The binder covers a largely helical patch of methylmalonyl-CoA mutase from a Chloroflexota bacterium, where small and hydrophobic residues lie among charged ones. Every structure and outcome here comes from computation, and no binding has been measured.

The target sequence is: MEDKKVRIILAKLGLDDHSRPLYVLSKAFRDAGMEVINLGPFQTPELVVKAAVDEDADAIGLSFHTVSYIGWIGRVMKVLKMKKREDILLFIGGAIPEEDEEAIEDAGVKGVFRPGTSLEEITDSIISTVKRERWRVVEAKP

The binder, a nanobody, starts as: DVQLQASGGGSVQAGGSLRLSCVASQNIDDLIAMGWYRQVPGSQRERVALIRIIGNDEAGSVEGRFTISRDNAKNSIYLQMNNLKPEDSAVYYCRAIDDGEYWGQGTQVTVSS

A model of the two together, with the target as the first chain:
Amino acid sequence: MEDKKVRIILAKLGLDDHSRPLYVLSKAFRDAGMEVINLGPFQTPELVVKAAVDEDADAIGLSFHTVSYIGWIGRVMKVLKMKKREDILLFIGGAIPEEDEEAIEDAGVKGVFRPGTSLEEITDSIISTVKRERWRVVEAKP
Amino acid sequence: DVQLQASGGGSVQAGGSLRLSCVASQNIDDLIAMGWYRQVPGSQRERVALIRIIGNDEAGSVEGRFTISRDNAKNSIYLQMNNLKPEDSAVYYCRAIDDGEYWGQGTQVTVSS
């Protein structure tokens, strides 16, 4: 059904308390017709993955303000593997240096959104990726 | 935290083959991804091939001439390089992704015409 909604978990991991981007993203994603579960800050990889599995989410979105993100990404991916839910797509955004994008994509992250990427661009990228990779829908271009 | 030992480089005539090996210090099933990169002095490093351990997929192939593979029992990945051309001459590096990026020391590949 073309009216199926993309479901995404949003979170910030660790002691990072900068939750404002999550509110902005949540509104944009809901306005675009997505279902959003915003866990907020102070999350662990285990809690985020548990939420994604329990909610049958299509994707996890992680917002980073600090530069310690590769370790966090790795931990989330290992928990997904442990739960045999590598099918859940991982997207990240925030203060991500351009030189690190290749390594993050090589790790299996499906989208990296640096500051300055429009909310529309982020939303469209996530929706189209979920449709193609999880729902196996051939993307129709406008 | 992850140590990588690359080997198998050497000199070969154009059209020949080489097999590079990279041994990891830990079980590669516990890693996120591993891959091969190459660099010619004065140029940017370029991805040659990749295995994502999480998700079990592979990416990258130079004109279909290079094949990445892994052997979990030996904690190793390999790069089979066929139909080598002089422009394939470079230092080849193994990389692993885990809680960060980890690089092996390079192994030189030299292809003479």
């Amino acid at each position: 059904m073309e009216d199926k909604k993309v479901r995404i978990i949003l979170a910030k991991l660790g002691l990072d308390d900068h939750s404002r981007p999550l509110y902005v993203l949540s509104k944009a994603f809901r306005d675009a017709g997505m279902e959003v579960i915003n866990l907020g800050p102070f999350q662990t990889p285990e809690l985020v993955v548990k939420a994604a599995v329990d909610e049958d989410a299509d994707a996890i979105g992680l917002s980073f303000h600090t530069v310690s993100y590769i370790g966090w990404i790795g931990r989330v991916m290992k928990v997904l593997k442990m739960k045999k839910r590598e099918d859940i797509l991982l997207f990240i955004g925030g203060a991500i240096p351009e030189e690190d994008e290749e390594a993050i994509e090589d790790a299996g992250v499906k989208g990296v959104f640096r500051p300055g990427t429009s909310l529309e661009e982020i939303t469209d990228s996530i929706i189209s990726t979920v449709k193609r990779e999880r729902w196996r829908v051939v993307e129709a271009k406008p | 935290d992850v140590q990588l030992q690359a080997s198998g480089g050497g000199s070969v005539q154009a059209g020949g083959s080489l097999r590079l090996s990279c041994v990891a210090s830990q079980n590669i099933d516990d890693l996120i991804a591993m891959g091969w990169y190459r660099q010619v002095p004065g140029s940017q490093r370029e991805r040659v091939a990749l295995i994502r351990i999480i998700g079990n997929d592979e990416a990258g192939s130079v004109e279909g001439r290079f094949t990445i593979s892994r052997d979990n029992a030996k904690n190793s990945i390999y790069l089979q390089m066929n139909n080598l051309k002089p422009e394939d001459s470079a230092v080849y590096y193994c990389r692993a992704i885990d809680d960060g990026e980890y690089w092996g020391q390079g192994t030189q590949v030299t292809v003479s015409s």

Residues are numbered sequentially along each chain, with no antibody numbering scheme. Each trial makes its swaps in the parent, the best binder so far, and is compared with it.

What happens to predicted binding if we go with R95E/D99H? It gets much weaker. In the parent's CDR3, R95 forms a salt bridge with target D106, and D99 grazes target I70 and G71. The variant cannot be placed reliably. Repulsion between the new glutamate and target D106 is plausible, though the histidine may contribute.

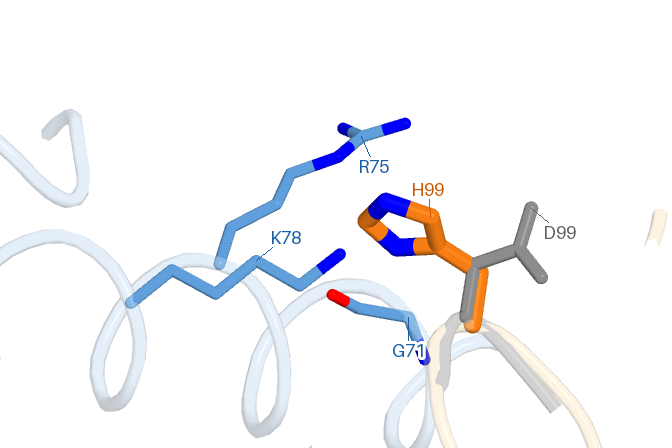
D99H laid onto the parent's pose near target G71, R75 and K78, with the old side chain gray, the new one orange and target residues blue. In every panel, a dashed line is a polar contact in that particular model; the description keeps to bonds found in a majority of the models.

Would I54W/R95Q be a predicted gain or loss? A large loss. The parent's I54, in CDR2, rests against target M77 and K81, and the variant finds no dependable pose. Tryptophan may crowd that spot, while glutamine gives up the charge facing target D106.

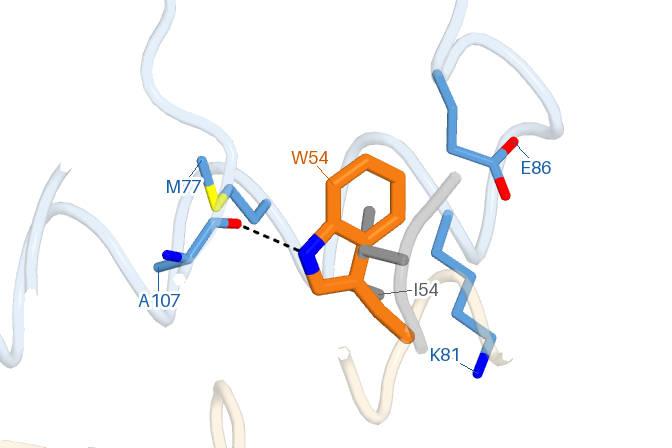
I54W with target M77, K81, E86 and A107.

In short, what is the expected effect of L50I/D99E? It is expected to diminish binding sharply. Binder L50 lies against target D106, while D99 is marginal. Both swaps are conservative, changing only branching or length, yet the pose becomes uncertain. The old contacts do not explain so large a drop.

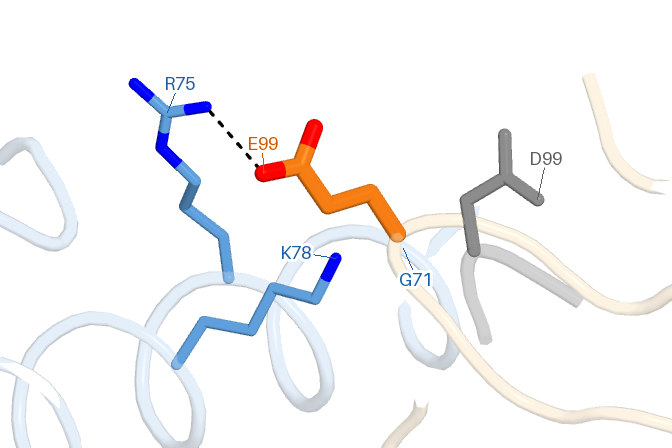
D99E with target G71, R75 and K78.

A quick check on D30S/R95Y: predicted gain, loss or wash? Loss, and a heavy one. The parent's D30, in CDR1, makes a backbone hydrogen bond to target K78, and R95 pairs with target D106. Both charges disappear, but without a trustworthy pose neither swap can be singled out.

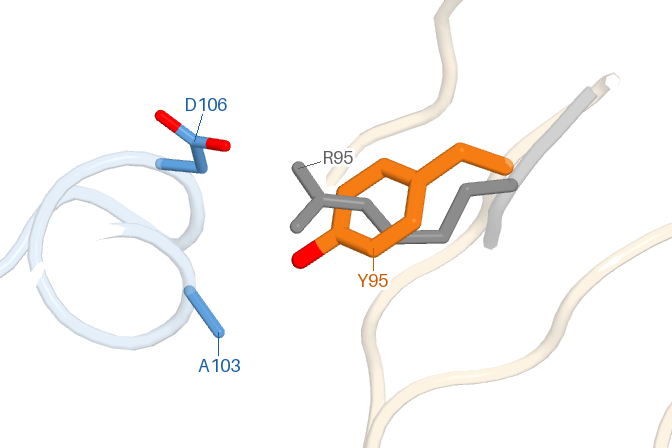
R95Y laid onto the parent's pose near target A103 and D106.

Where does I32V/E101Q land relative to the parent in the predictions? Above it. The smaller valine in CDR1 keeps isoleucine's contacts with target G74, M77, K78 and A107. Binder Q101 retains target A103 and adds I70, and shedding a negative charge may help near the target's acidic residues. Both swaps carry forward and share the credit.

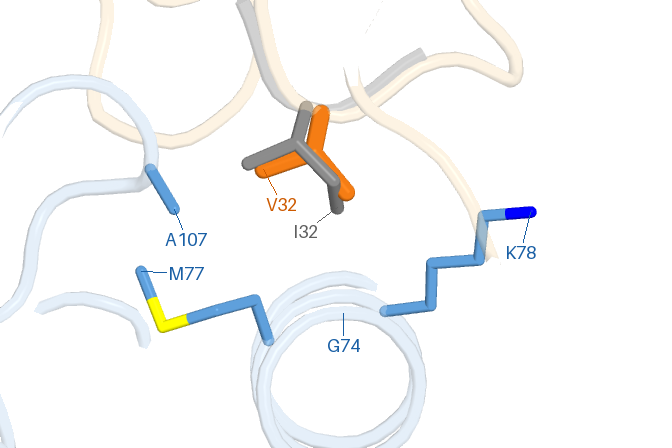
I32V with target G74, M77, K78 and A107.

What does V32M/I53Q do to modelled binding? It weakens it greatly. Methionine keeps target G74 and A107 but trades M77 and K78 for I70 and I73. Binder Q53 gains a backbone hydrogen bond to target K81, which I53 only brushed, while binder D29 loses its own bond there and Q101 leaves target I70. The longer side chain at 32 may unsettle the loop's fit.

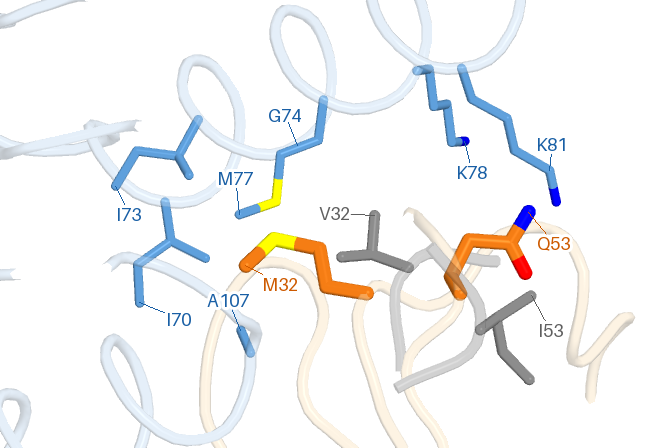
V32M/I53Q with target I70, I73, G74, M77, K78, K81 and A107.

Is M34I/G100S a gain or a loss for predicted binding? A gain. Binder position 34 has no lasting target contact either way, and position 100 still just skims target I70. Binder R95 even loses its packing against target D106. The contacts offer no explanation, although the swaps might steady the loops. This variant becomes the parent.

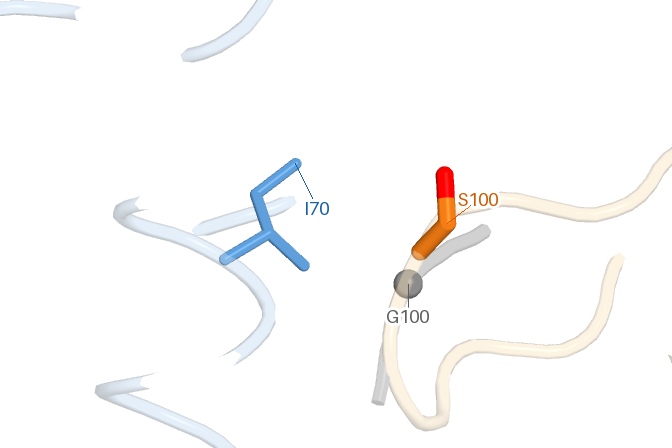
G100S with target I70.

What effect should we expect from G55Y/Q101E? Diminished binding. Where glycine hardly reached target E86, tyrosine lies against target G108 and K110 and hydrogen-bonds to the G108 backbone. But E101 loosens glutamine's contacts with target I70 and A103 and loses its hydrogen bond to target D100, perhaps through charge repulsion. Binder D30 and R52 also lose bonds to target K78 and E105, respectively, so the new contacts come at a price.

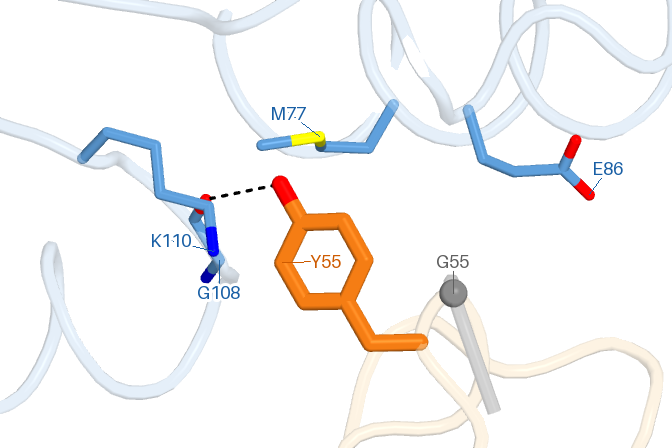
G55Y with target M77, E86, G108 and K110.

Gain, loss or wash for D29E/I54T, as computed? Gain. Binder position 29 gives up a faint contact with target K81. T54 keeps target M77 and exchanges K78 and K81 for E86, while neighboring binder I53 settles against both lysines. Binder Q101 slips off target I70. A smaller, polar residue at 54 may let CDR2 sit better, though neither swap is isolated. Both are kept.

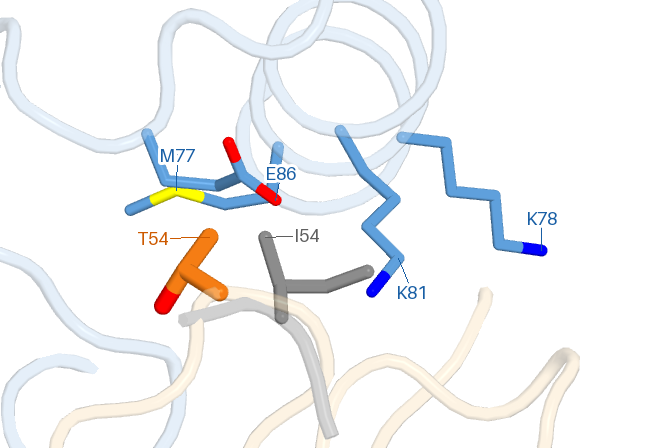
I54T with target M77, K78, K81 and E86.

Where is L50G/D98T predicted to land against the parent? Far below it. Glycine removes leucine's contact with target D106, and threonine replaces a salt bridge to target K78 with glancing contacts. Binder D30 and I53 also lose their hold on that lysine, and R95 loses a salt bridge to target E102. Both sides of the interface appear to suffer.

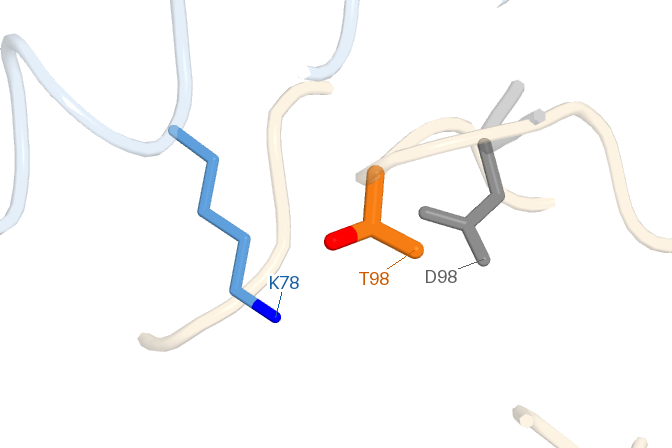
D98T with target K78.

How does computed binding change with A33N/I97F? It gets far weaker. The parent's A33 sits at the edge of target D106 and A107, and I97 nestles against both and target A103. No convincing pose emerges, perhaps because two larger side chains cannot fit so close to the helix.

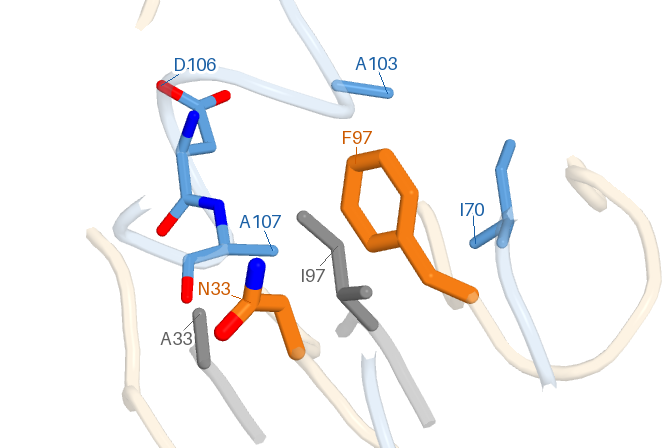
I97F/A33N with target I70, A103, D106 and A107.

Would D30T/R95Y be a modelled gain or loss? Neither. T30 loses the backbone bond to target K78. Y95 replaces arginine's salt bridges to target E102 and D106 with packing and a hydrogen bond to D106. Binder framework residues Y37 and R47 pick up target E102, which may compensate. Arginine at 95 thus looks replaceable in this setting, but the parent stays.

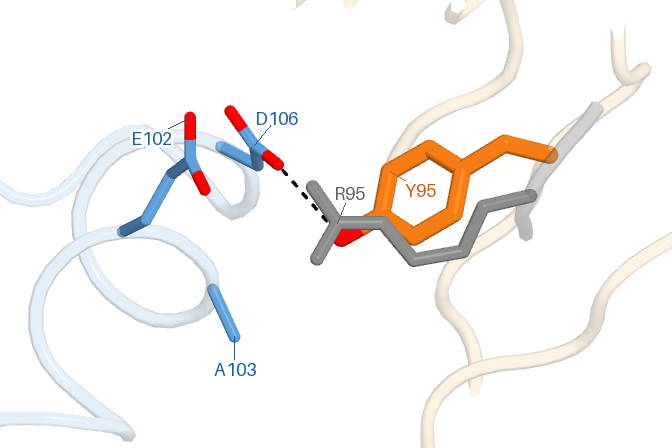
R95Y with target E102, A103 and D106.

Briefly, what is A33V/R52N expected to do? Diminish binding. Valine meets target D106 and A107 more fully than alanine. N52 keeps the hydrogen bond to the backbone of target D106 but loses arginine's bond to the E105 backbone and its packing on D106 and G108, probably for lack of reach. Binder V32 also leaves target M77, and I97 leaves target D106.

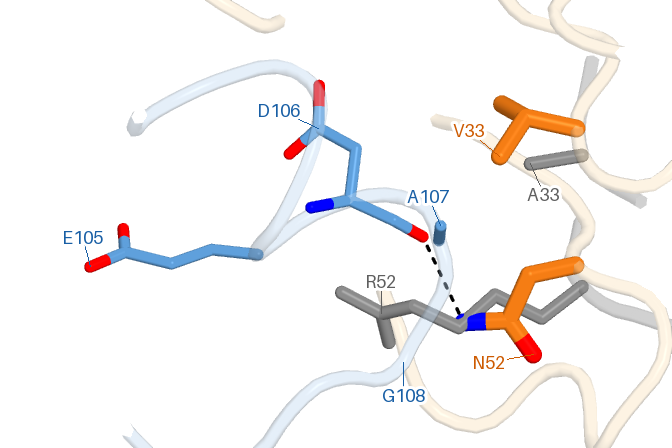
R52N/A33V with target E105, D106, A107 and G108.

And L50K/I53Q: predicted gain, loss or wash? A steep loss. The parent's L50 covers target D106, and its I53 leans on target K78 and K81. With both made polar, the pose is unresolved. Even beside charged residues, hydrophobic packing may be worth more than a potential salt bridge.

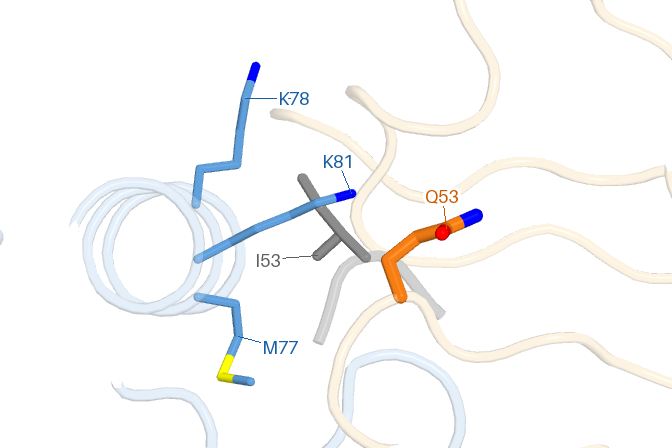
I53Q with target M77, K78 and K81.

Where do the predictions put D30Q/D99N relative to the parent? On par, and the parent stays. Binder Q30 keeps the backbone bond to target K78, and N99 keeps the backbone-to-backbone bond that D99 now makes with target G71. Main-chain bonds need no side-chain charge, which may explain the tolerance.

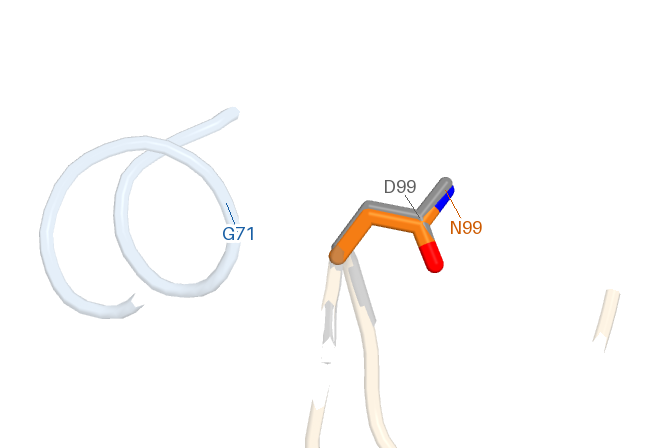
D99N with target G71.

What happens to modelled binding with R52E/N56E? It drops sharply. The parent's R52 bonds to the backbone of target E105 and D106, while N56 only skirts target K110. The variant has no credible placement. Glutamate cannot donate arginine's hydrogen bonds and brings negative charge to an acidic patch, a likely cause, though N56E may add to it.

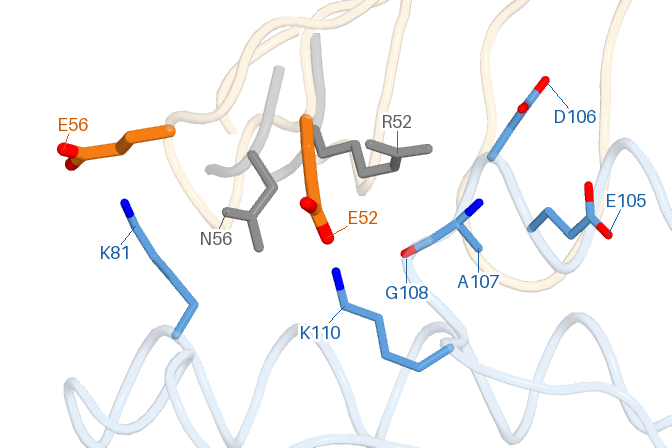
R52E/N56E laid onto the parent's pose near target K81, E105, D106, A107, G108 and K110.

Is R95Y/D98Y predicted to be a gain or a loss? A loss. Binder Y95 again trades salt bridges for a hydrogen bond and packing with target D106. Y98 rests on target K78 but cannot form aspartate's salt bridge. Since R95Y broke even alongside D30T, suspicion falls on D98Y.

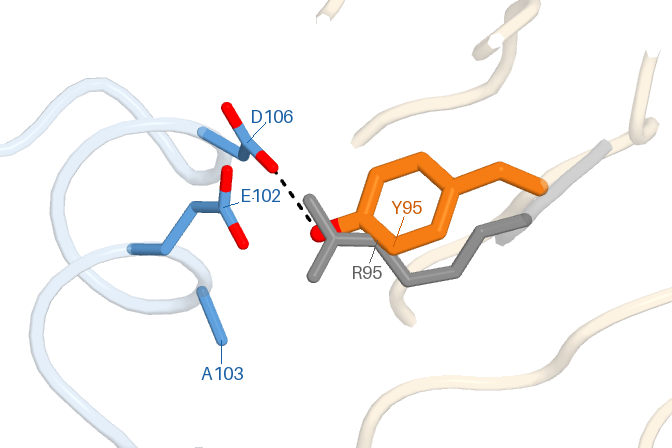
R95Y with target E102, A103 and D106.

What is the expected effect of T54D/Q101L? Weaker binding. Binder D54 loses target M77 and keeps only E86, a like charge that may repel it. L101 lies against target A103, whereas glutamine lightly touched target I70, D100 and A103. Either swap could be responsible.

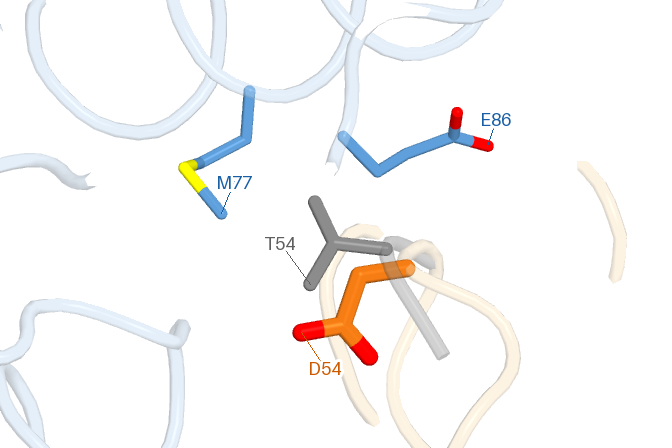
T54D with target M77 and E86.

The best design overall carries D29E/I32V/M34I/I54T/G100S/E101Q. It is predicted to bind far better than the start, with a confidently modelled interface.

Its sequence is: DVQLQASGGGSVQAGGSLRLSCVASQNIEDLVAIGWYRQVPGSQRERVALIRITGNDEAGSVEGRFTISRDNAKNSIYLQMNNLKPEDSAVYYCRAIDDSQYWGQGTQVTVSS

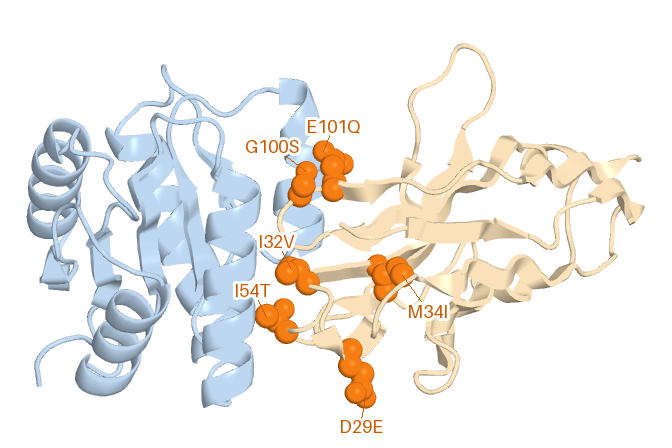
The final complex, with the target pale blue, the binder pale orange and side chains that differ from the start as orange spheres.

The predictions favor a binder that surrounds target D106 with hydrogen-bond donors and positive charge, supplied by Y37, R47, R52 and R95, with leucine at 50 packed alongside. Binder position 52 seems to need arginine's reach, while 95 can sometimes take tyrosine. Across the patch, target K78 is best met by aspartate at 98 and isoleucine at 53.

Between these charged sites, compact side chains are favored: valine at 32 against target G74, M77 and A107, isoleucine at 97 against target A103 and A107, and threonine at 54 between target M77 and E86. Binder positions 30 and 99 contribute backbone bonds and accept neutral amides, and glutamine suits 101. Because swaps came in pairs, individual preferences remain inferences, but the predictions argue against bulk at 32, 33, 54 or 97, acidic residues at 52, 54, 95 or 101, and giving up L50, I53 or D98.